# A nanobody against 7,8-dihydroneopterin aldolase

A tryptophan, flanked by arginines on a neighbouring strand, marks this site on 7,8-dihydroneopterin aldolase, a folate-pathway enzyme from Actinomycetes. All structures and outcomes here came from computer prediction, not experiment. Numbering is sequential along each chain, rather than by an antibody scheme.

Target: MSTGRTAGAGSPAGGGGPGAPRRGLDRIALRGVRARGRHGVLAHEREGGQWFVVDVVLELDTAPAAATDDLALTADYGAVARAVVGLVEGEPVALVETLAERVAALCLAQGPVQAVEVTVHKPQAPVDVPFEDVAVTVRRTRG

Starting nanobody: QVQLVESGGGLVQPGRSLRLSCAASGYISRYGVMAWYRQAPGKQRELVASIMGDGFADYADSVKGRFTISRDNGKNTVYLQMNSLKPEDTAVYYCNVGNGNYWGQGTQVTVSS

In silico complex, binder last:
């Protein structure tokens, strides 16, 4: 049997007994990341592109990073933002759901991130009636 | 329902400037994208510039550095400042709001000696 104990010493202490507060995950929100992409099924979407807006809420325990002021122990939201732009500008997909899944996957690749909520907005969606927004929200967790 | 009224087109010599305006009536959401498209005779309509409600803009490569899109949210109006105009900029220019796929009637821009 593996003896691979994690180096979890120093992980957030949760209260074990009744009435003790439990530490939930903290959130880092990166909202309004915008880029043009060619996602969609219609020819004009694939040829001319449109604006997409991506909101990301990363869930992690920020206490270790804060205790040591160590950037390596938190999420690099600058890198996440750049990766989201690259993904939106990159190879087109048919569905906004697919784009949201791929954004979630890149966020979870950040080591400290335990869960992510991703919203992808498609304000120029080809909907022939008045609307304010079309958006898909997914939440994904690390294993 | 949104209605769009364009103005500012005309005939100008190469190298001169024009400023297009498009006044929108009705509600445009905070994610509302306003845009200018153009269509030359025999060509497909193409995006010239677009702008988000918070002022972030994007441009076709052929107009970068010469055209500037801006919007006045208080007047619900989008503008296209077109400098250093070239004969290939000749087209009907259309205002667009992406949320609900609204289009104006178009305004002619002709750049000719």
């Amino acid at each position: 049997m593996s003896t691979g104990r994690t180096a979890g010493a120093g992980s957030p202490a949760g209260g074990g007994g009744p009435g003790a507060p439990r530490r939930g995950l903290d959130r880092i929100a990166l909202r309004g990341v915008r880029a043009r992409g060619r996602h969609g099924v219609l020819a004009h979407e694939r040829e001319g592109g449109q604006w997409f807006v991506v909101d990301v809420v990363l869930e992690l325990d920020t206490a270790p990073a804060a205790a040591t002021d160590d950037l390596a122990l938190t999420a690099d939201y600058g890198a996440v933002a750049r990766a989201v732009v690259g993904l939106v500008e990159g190879e087109p997909v048919a569905l906004v759901e697919t784009l949201a899944e791929r954004v979630a996957a890149l966020c979870l690749a950040q080591g400290p991130v335990q869960a992510v909520e991703v919203t992808v907005h498609k304000p120029q969606a080809p909907v022939d009636v008045p609307f304010e927004d079309v958006a898909v929200t997914v939440r994904r967790t690390r294993g | 329902q949104v209605q769009l009224v364009e103005s500012g087109g005309g005939l100008v010599q190469p190298g001169r400037s024009l400023r297009l305006s498009c006044a929108a009536s009705g509600y445009i959401s905070r994610y509302g994208v306003m845009a200018w498209y153009r269509q030359a005779p025999g060509k497909q309509r193409e995006l010239v510039a677009s702008i988000m409600g918070d002022g972030f803009a994007d441009y076709a490569d052929s107009v970068k550095g010469r055209f500037t899109i801006s919007r006045d949210n208080g007047k619900n109006t989008v503008y296209l400042q077109m400098n250093s105009l070239k004969p290939e900029d000749t087209a009907v220019y259309y205002c667009n709001v992406g949320n609900g796929n609204y289009w104006g009637q178009g305004t002619q821009v002709t750049v000719s000696s």

In the starting design, the first lead, CDR2 faced the target's W51, R34 and R36, while CDR1 and CDR3 met the target loop spanning P123 to D133.

## 1. G to L at position 100

G100 in CDR3 only grazed the target's V127, V129 and F131. With leucine there, the model found binding about equally likely, and the lead stood. L100 reached the target's H44, but the binder's S50 and D58 lost hold of target R36, possibly cancelling any benefit.

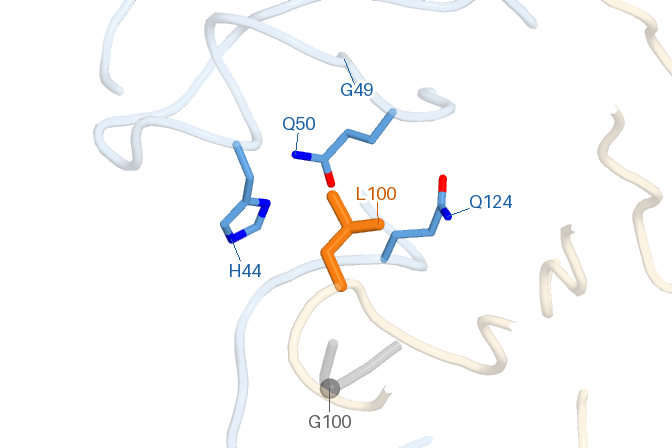
G to L at position 100 near target H44 and Q124, with the old side chain gray, the new one orange and target residues blue. Only one of the repeated predictions is pictured each time, with dashes for its possible hydrogen bonds; a bond that most other predictions lack is treated as absent in the text.

## 2. F to L at position 56 and N to R at position 99

F56 in CDR2 lay against target R34. N99 in CDR3 touched target F131 and hydrogen-bonded to the backbone of P123 and E132. The double variant was less likely to bind, by the model, and was dropped. It had no reliable pose, and neither replacement could be blamed individually.

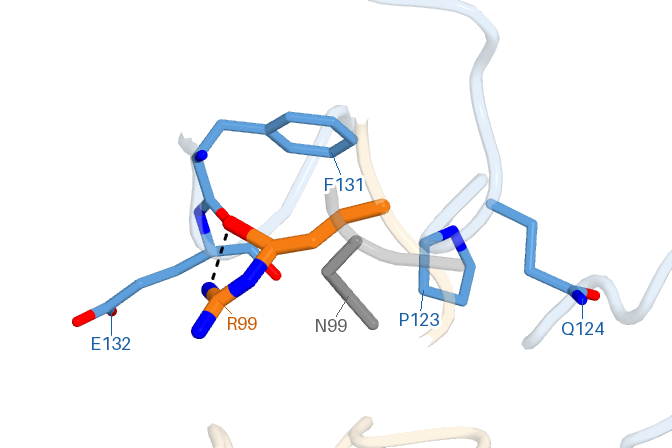
N to R at position 99, with target P123, Q124, F131 and E132.

## 3. Y to H at position 27

Y27 in CDR1 rested on target E132. Histidine left the predicted chance of binding essentially unchanged, so tyrosine stayed. H27 hydrogen-bonded to the same glutamate, apparently an even trade for the packing.

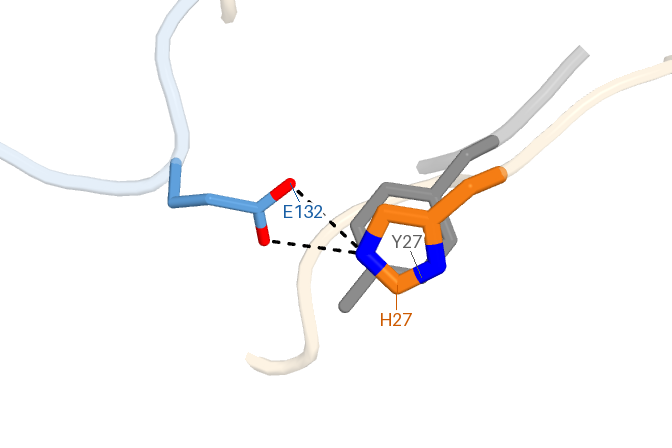
Y to H at position 27, beside target E132.

## 4. M to F at position 52

M52 in CDR2 contacted the target's R34 and W51. By the model, phenylalanine made binding more likely, and this variant became the current lead. F52 kept those contacts and added target V53. A rigid ring probably suited the flat faces of tryptophan and arginine better than flexible methionine did. The binder's L47 now met target R36 and S50 settled against W51, while S50 and D58 gave up their polar links to R36.

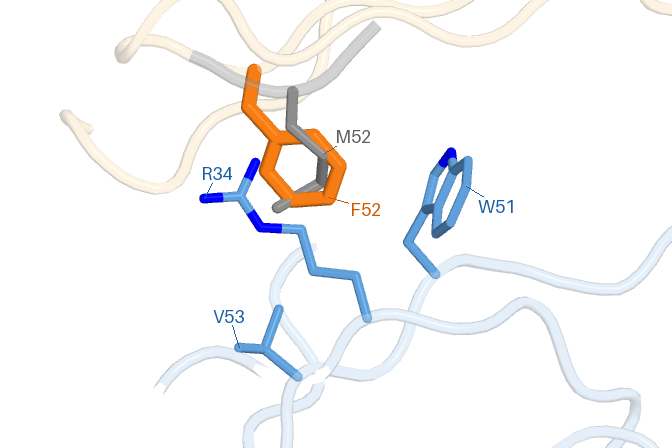
M to F at position 52, with target R34, W51 and V53.

## 5. F to E at position 56

In the current lead, F56 leaned on both R34 and W51 of the target. Glutamate left the nanobody far less likely to bind in the model and was rejected. No dependable pose emerged. A negative charge might seem suited to arginine, but it presumably could not replace the ring's broad nonpolar surface.

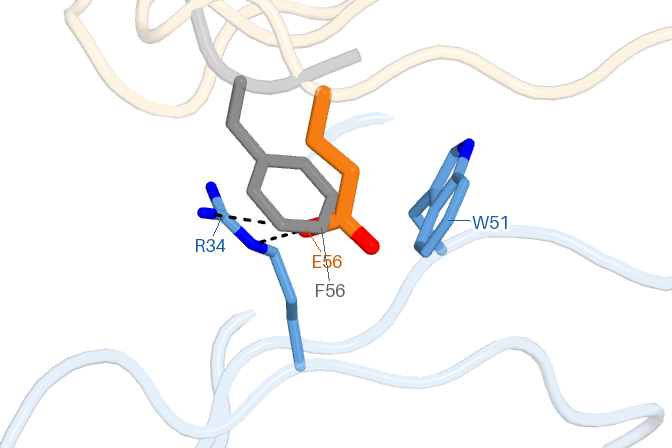
F to E at position 56, with target R34 and W51.

## 6. F to L at position 56

Leucine, this time alone, replaced the ring lying on target R34 and W51. The modelled likelihood of binding fell, and F56 was retained. L56 still touched both residues, but the binder's L47 left target R36 and S50 stopped packing against W51. Hydrophobicity alone seemed insufficient, suggesting that ring size or flatness mattered.

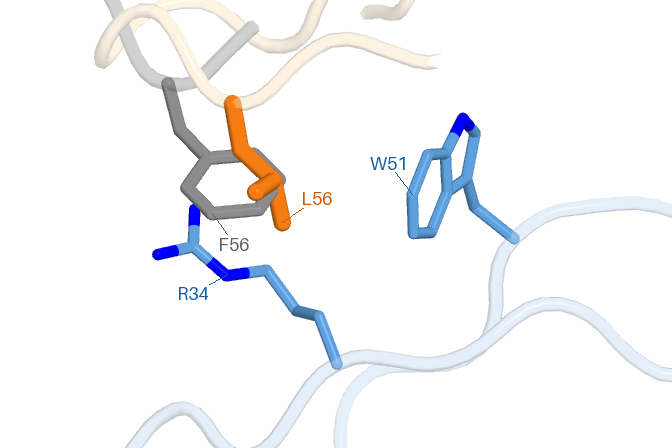
F to L at position 56, with target R34 and W51.

## 7. G to L at position 100

With F52 now present, leucine again replaced G100, which only brushed the target's A125, V127 and F131. This variant was more likely to bind, by the model, and took over as lead. L100 lay against target H44 and Q124, and the binder's N99 gained a hydrogen bond to the backbone of target V127. Leucine probably filled space that glycine left empty. Variant 1 differed only at position 52, so the benefit depended on that residue.

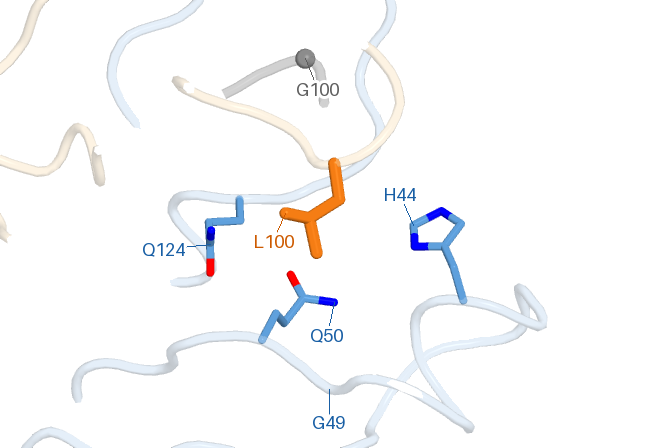
G to L at position 100 near target H44, Q50 and Q124, with the old binder laid onto the new pose.

## 8. S to R at position 50 and F to G at position 52

In CDR2, S50 touched and hydrogen-bonded to target W51, while F52 covered R34, W51 and V53. The model judged the pair of replacements much less likely to bind, and both were discarded. The pose was too uncertain to interpret. Removing the ring and bringing positive charge near the target's arginines were both plausible causes.

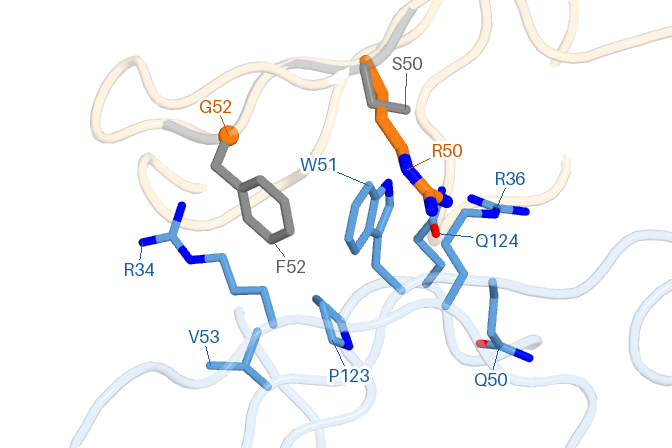
S to R at position 50 and F to G at position 52 around target R34, R36 and W51, with the variant laid onto the earlier pose.

## 9. V to I at position 33 and N to S at position 99

V33 in CDR1 touched target W51 and Q124, and N99 hydrogen-bonded to the backbone of target V127. Together the replacements made binding far more likely in the model, and both entered the current lead.

I33 extended the packing to target P123, while S99 bonded to the backbone of A125 and touched F131. The binder's R30 took over from S29 at target E132, forming a backbone-to-backbone hydrogen bond and also contacting D133, although F52 lost target V53. Fuller packing and a shorter polar side chain may have seated the loops better, but their contributions were not separated.

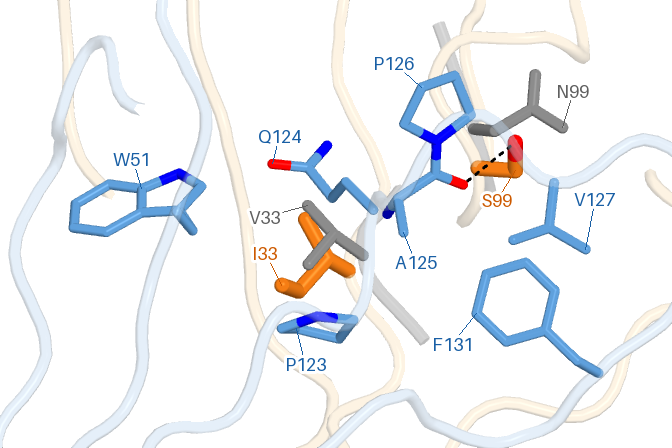
V to I at position 33 and N to S at position 99, with target W51, P123, A125 and F131.

## 10. G to S at position 98

G98 in CDR3 made only glancing contact with target P123 and Q124. Serine sharply lowered the predicted chance of binding, so glycine remained. S98 pressed against Q124, and the binder's R30 came away from target E132 and D133. The loop may have needed glycine's small size or backbone freedom.

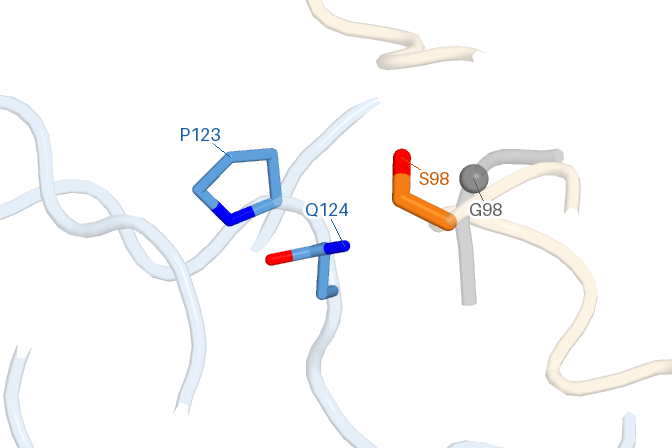
G to S at position 98, with target P123 and Q124.

## 11. L to G at position 100

L100 now contacted target H44, Q50 and Q124, with a backbone-to-backbone hydrogen bond to Q124. Reverting to glycine gave a variant far less likely to bind, by the model, and leucine was kept. G100 merely skimmed target V127, V129 and F131, and the binder's R30 contacts disappeared. Leucine appeared to anchor CDR3 in this background.

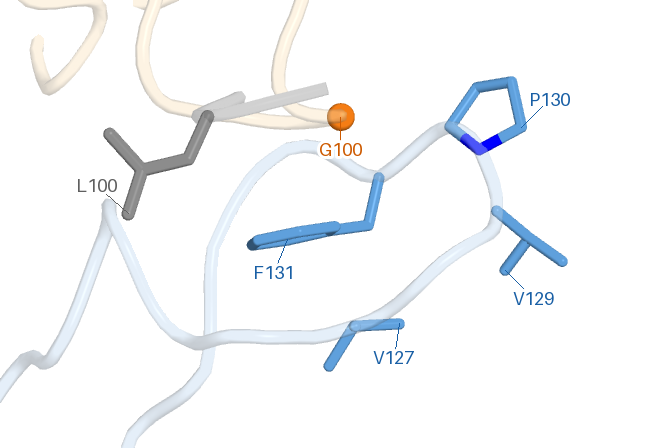
L to G at position 100 near target V127, V129 and F131, with the old binder laid onto the new pose.

## 12. S to T at position 29

S29 in CDR1 had little contact with target E132. Binding was about as likely with threonine, according to the model, and the lead was unchanged. T29 touched target F131 and hydrogen-bonded to the backbone of P123. The contacts did not explain the lack of improvement.

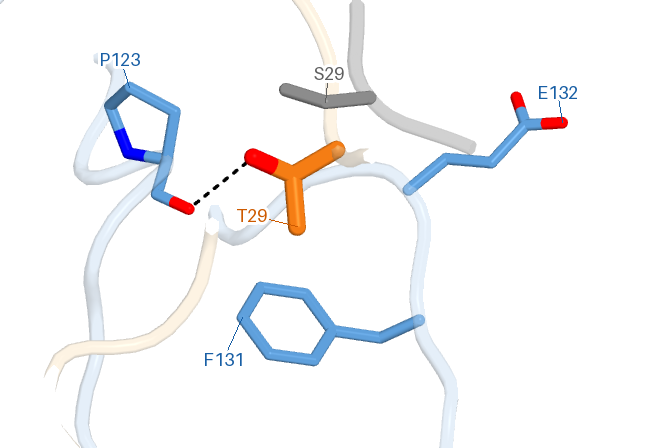
S to T at position 29, with target P123, F131 and E132.

## 13. N to T at position 96

N96 in CDR3 hydrogen-bonded to target Q124. The threonine variant came out less likely to bind in the model and was set aside. T96 made no stable target contact, perhaps because its hydroxyl lacked the amide's reach. The binder's Y102 gained a bond to the backbone of target D128, but R30 again left E132 and D133.

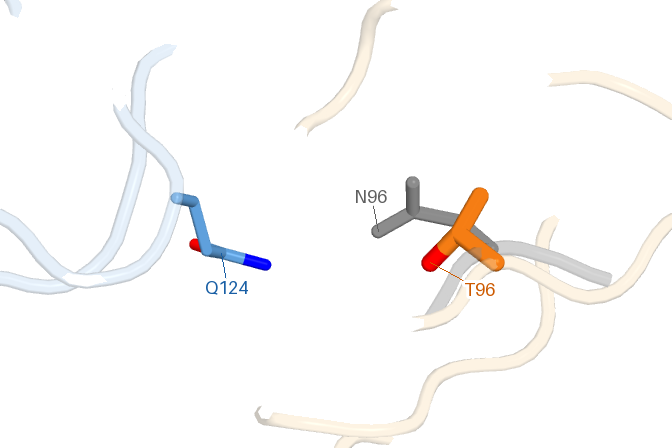
N to T at position 96, beside target Q124.

## 14. F to L at position 56

F56 still lay across target R34 and W51 when leucine was tried in this later background. Predicted binding became less likely, and phenylalanine stayed. L56 touched only R34, and the binder's N96 lost its bond to target Q124. A new hydrogen bond from binder Q44 to target E47 apparently did not offset the missing ring.

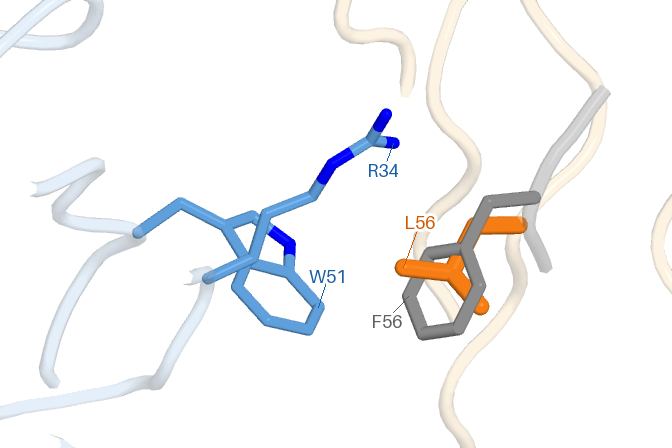
F to L at position 56, with target R34 and W51.

## 15. S to W at position 99

S99 bonded to the backbone of target A125 and touched F131. By the model, tryptophan made binding much less likely, and it was not adopted. W99 lay on target D128 instead, and the binder's R30 contacts were lost. The bulky ring probably could not fit where serine had nestled against the loop.

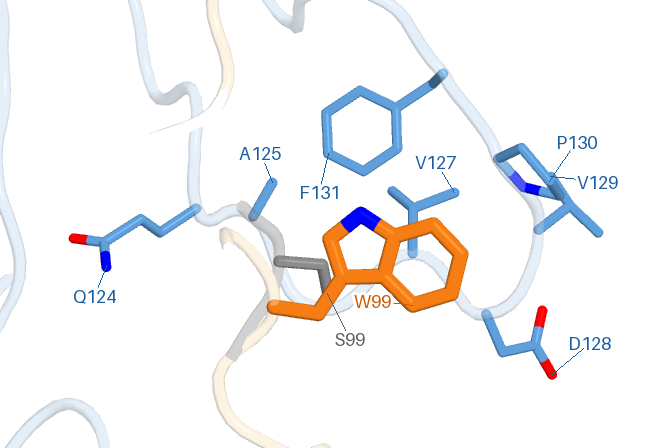
S to W at position 99, with target A125, D128 and F131.

## What the predictions favored

Variant 9 was the best overall, with a confidently modelled interface and a far higher predicted likelihood of binding than the start. It carried V to I at position 33, M to F at position 52, N to S at position 99 and G to L at position 100.

Final nanobody: QVQLVESGGGLVQPGRSLRLSCAASGYISRYGIMAWYRQAPGKQRELVASIFGDGFADYADSVKGRFTISRDNGKNTVYLQMNSLKPEDTAVYYCNVGSLNYWGQGTQVTVSS

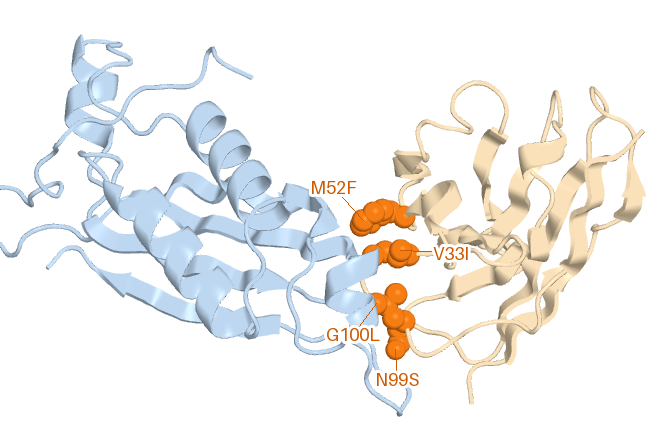
The final complex, target pale blue and binder pale orange, with side chains that differ from the start as orange spheres.

The predictions favored aromatic rings at binder positions 52 and 56, covering target W51 and R34, with binder D54 forming a salt bridge to R34. Against the target loop, they favored asparagine at 96, glycine at 98 and, once F52 was present, leucine at 100. Isoleucine at 33 and small, polar serine at 99 were favored as a pair. Loss of the binder's R30 contacts with target E132 and D133 repeatedly accompanied poorer predictions, though R30 itself was never replaced.

Positions 27 and 29 tolerated conservative replacements. The model argued against leucine or glutamate at 56, serine at 98, threonine at 96, tryptophan at 99, glycine at 100, and arginine at 50 combined with glycine at 52.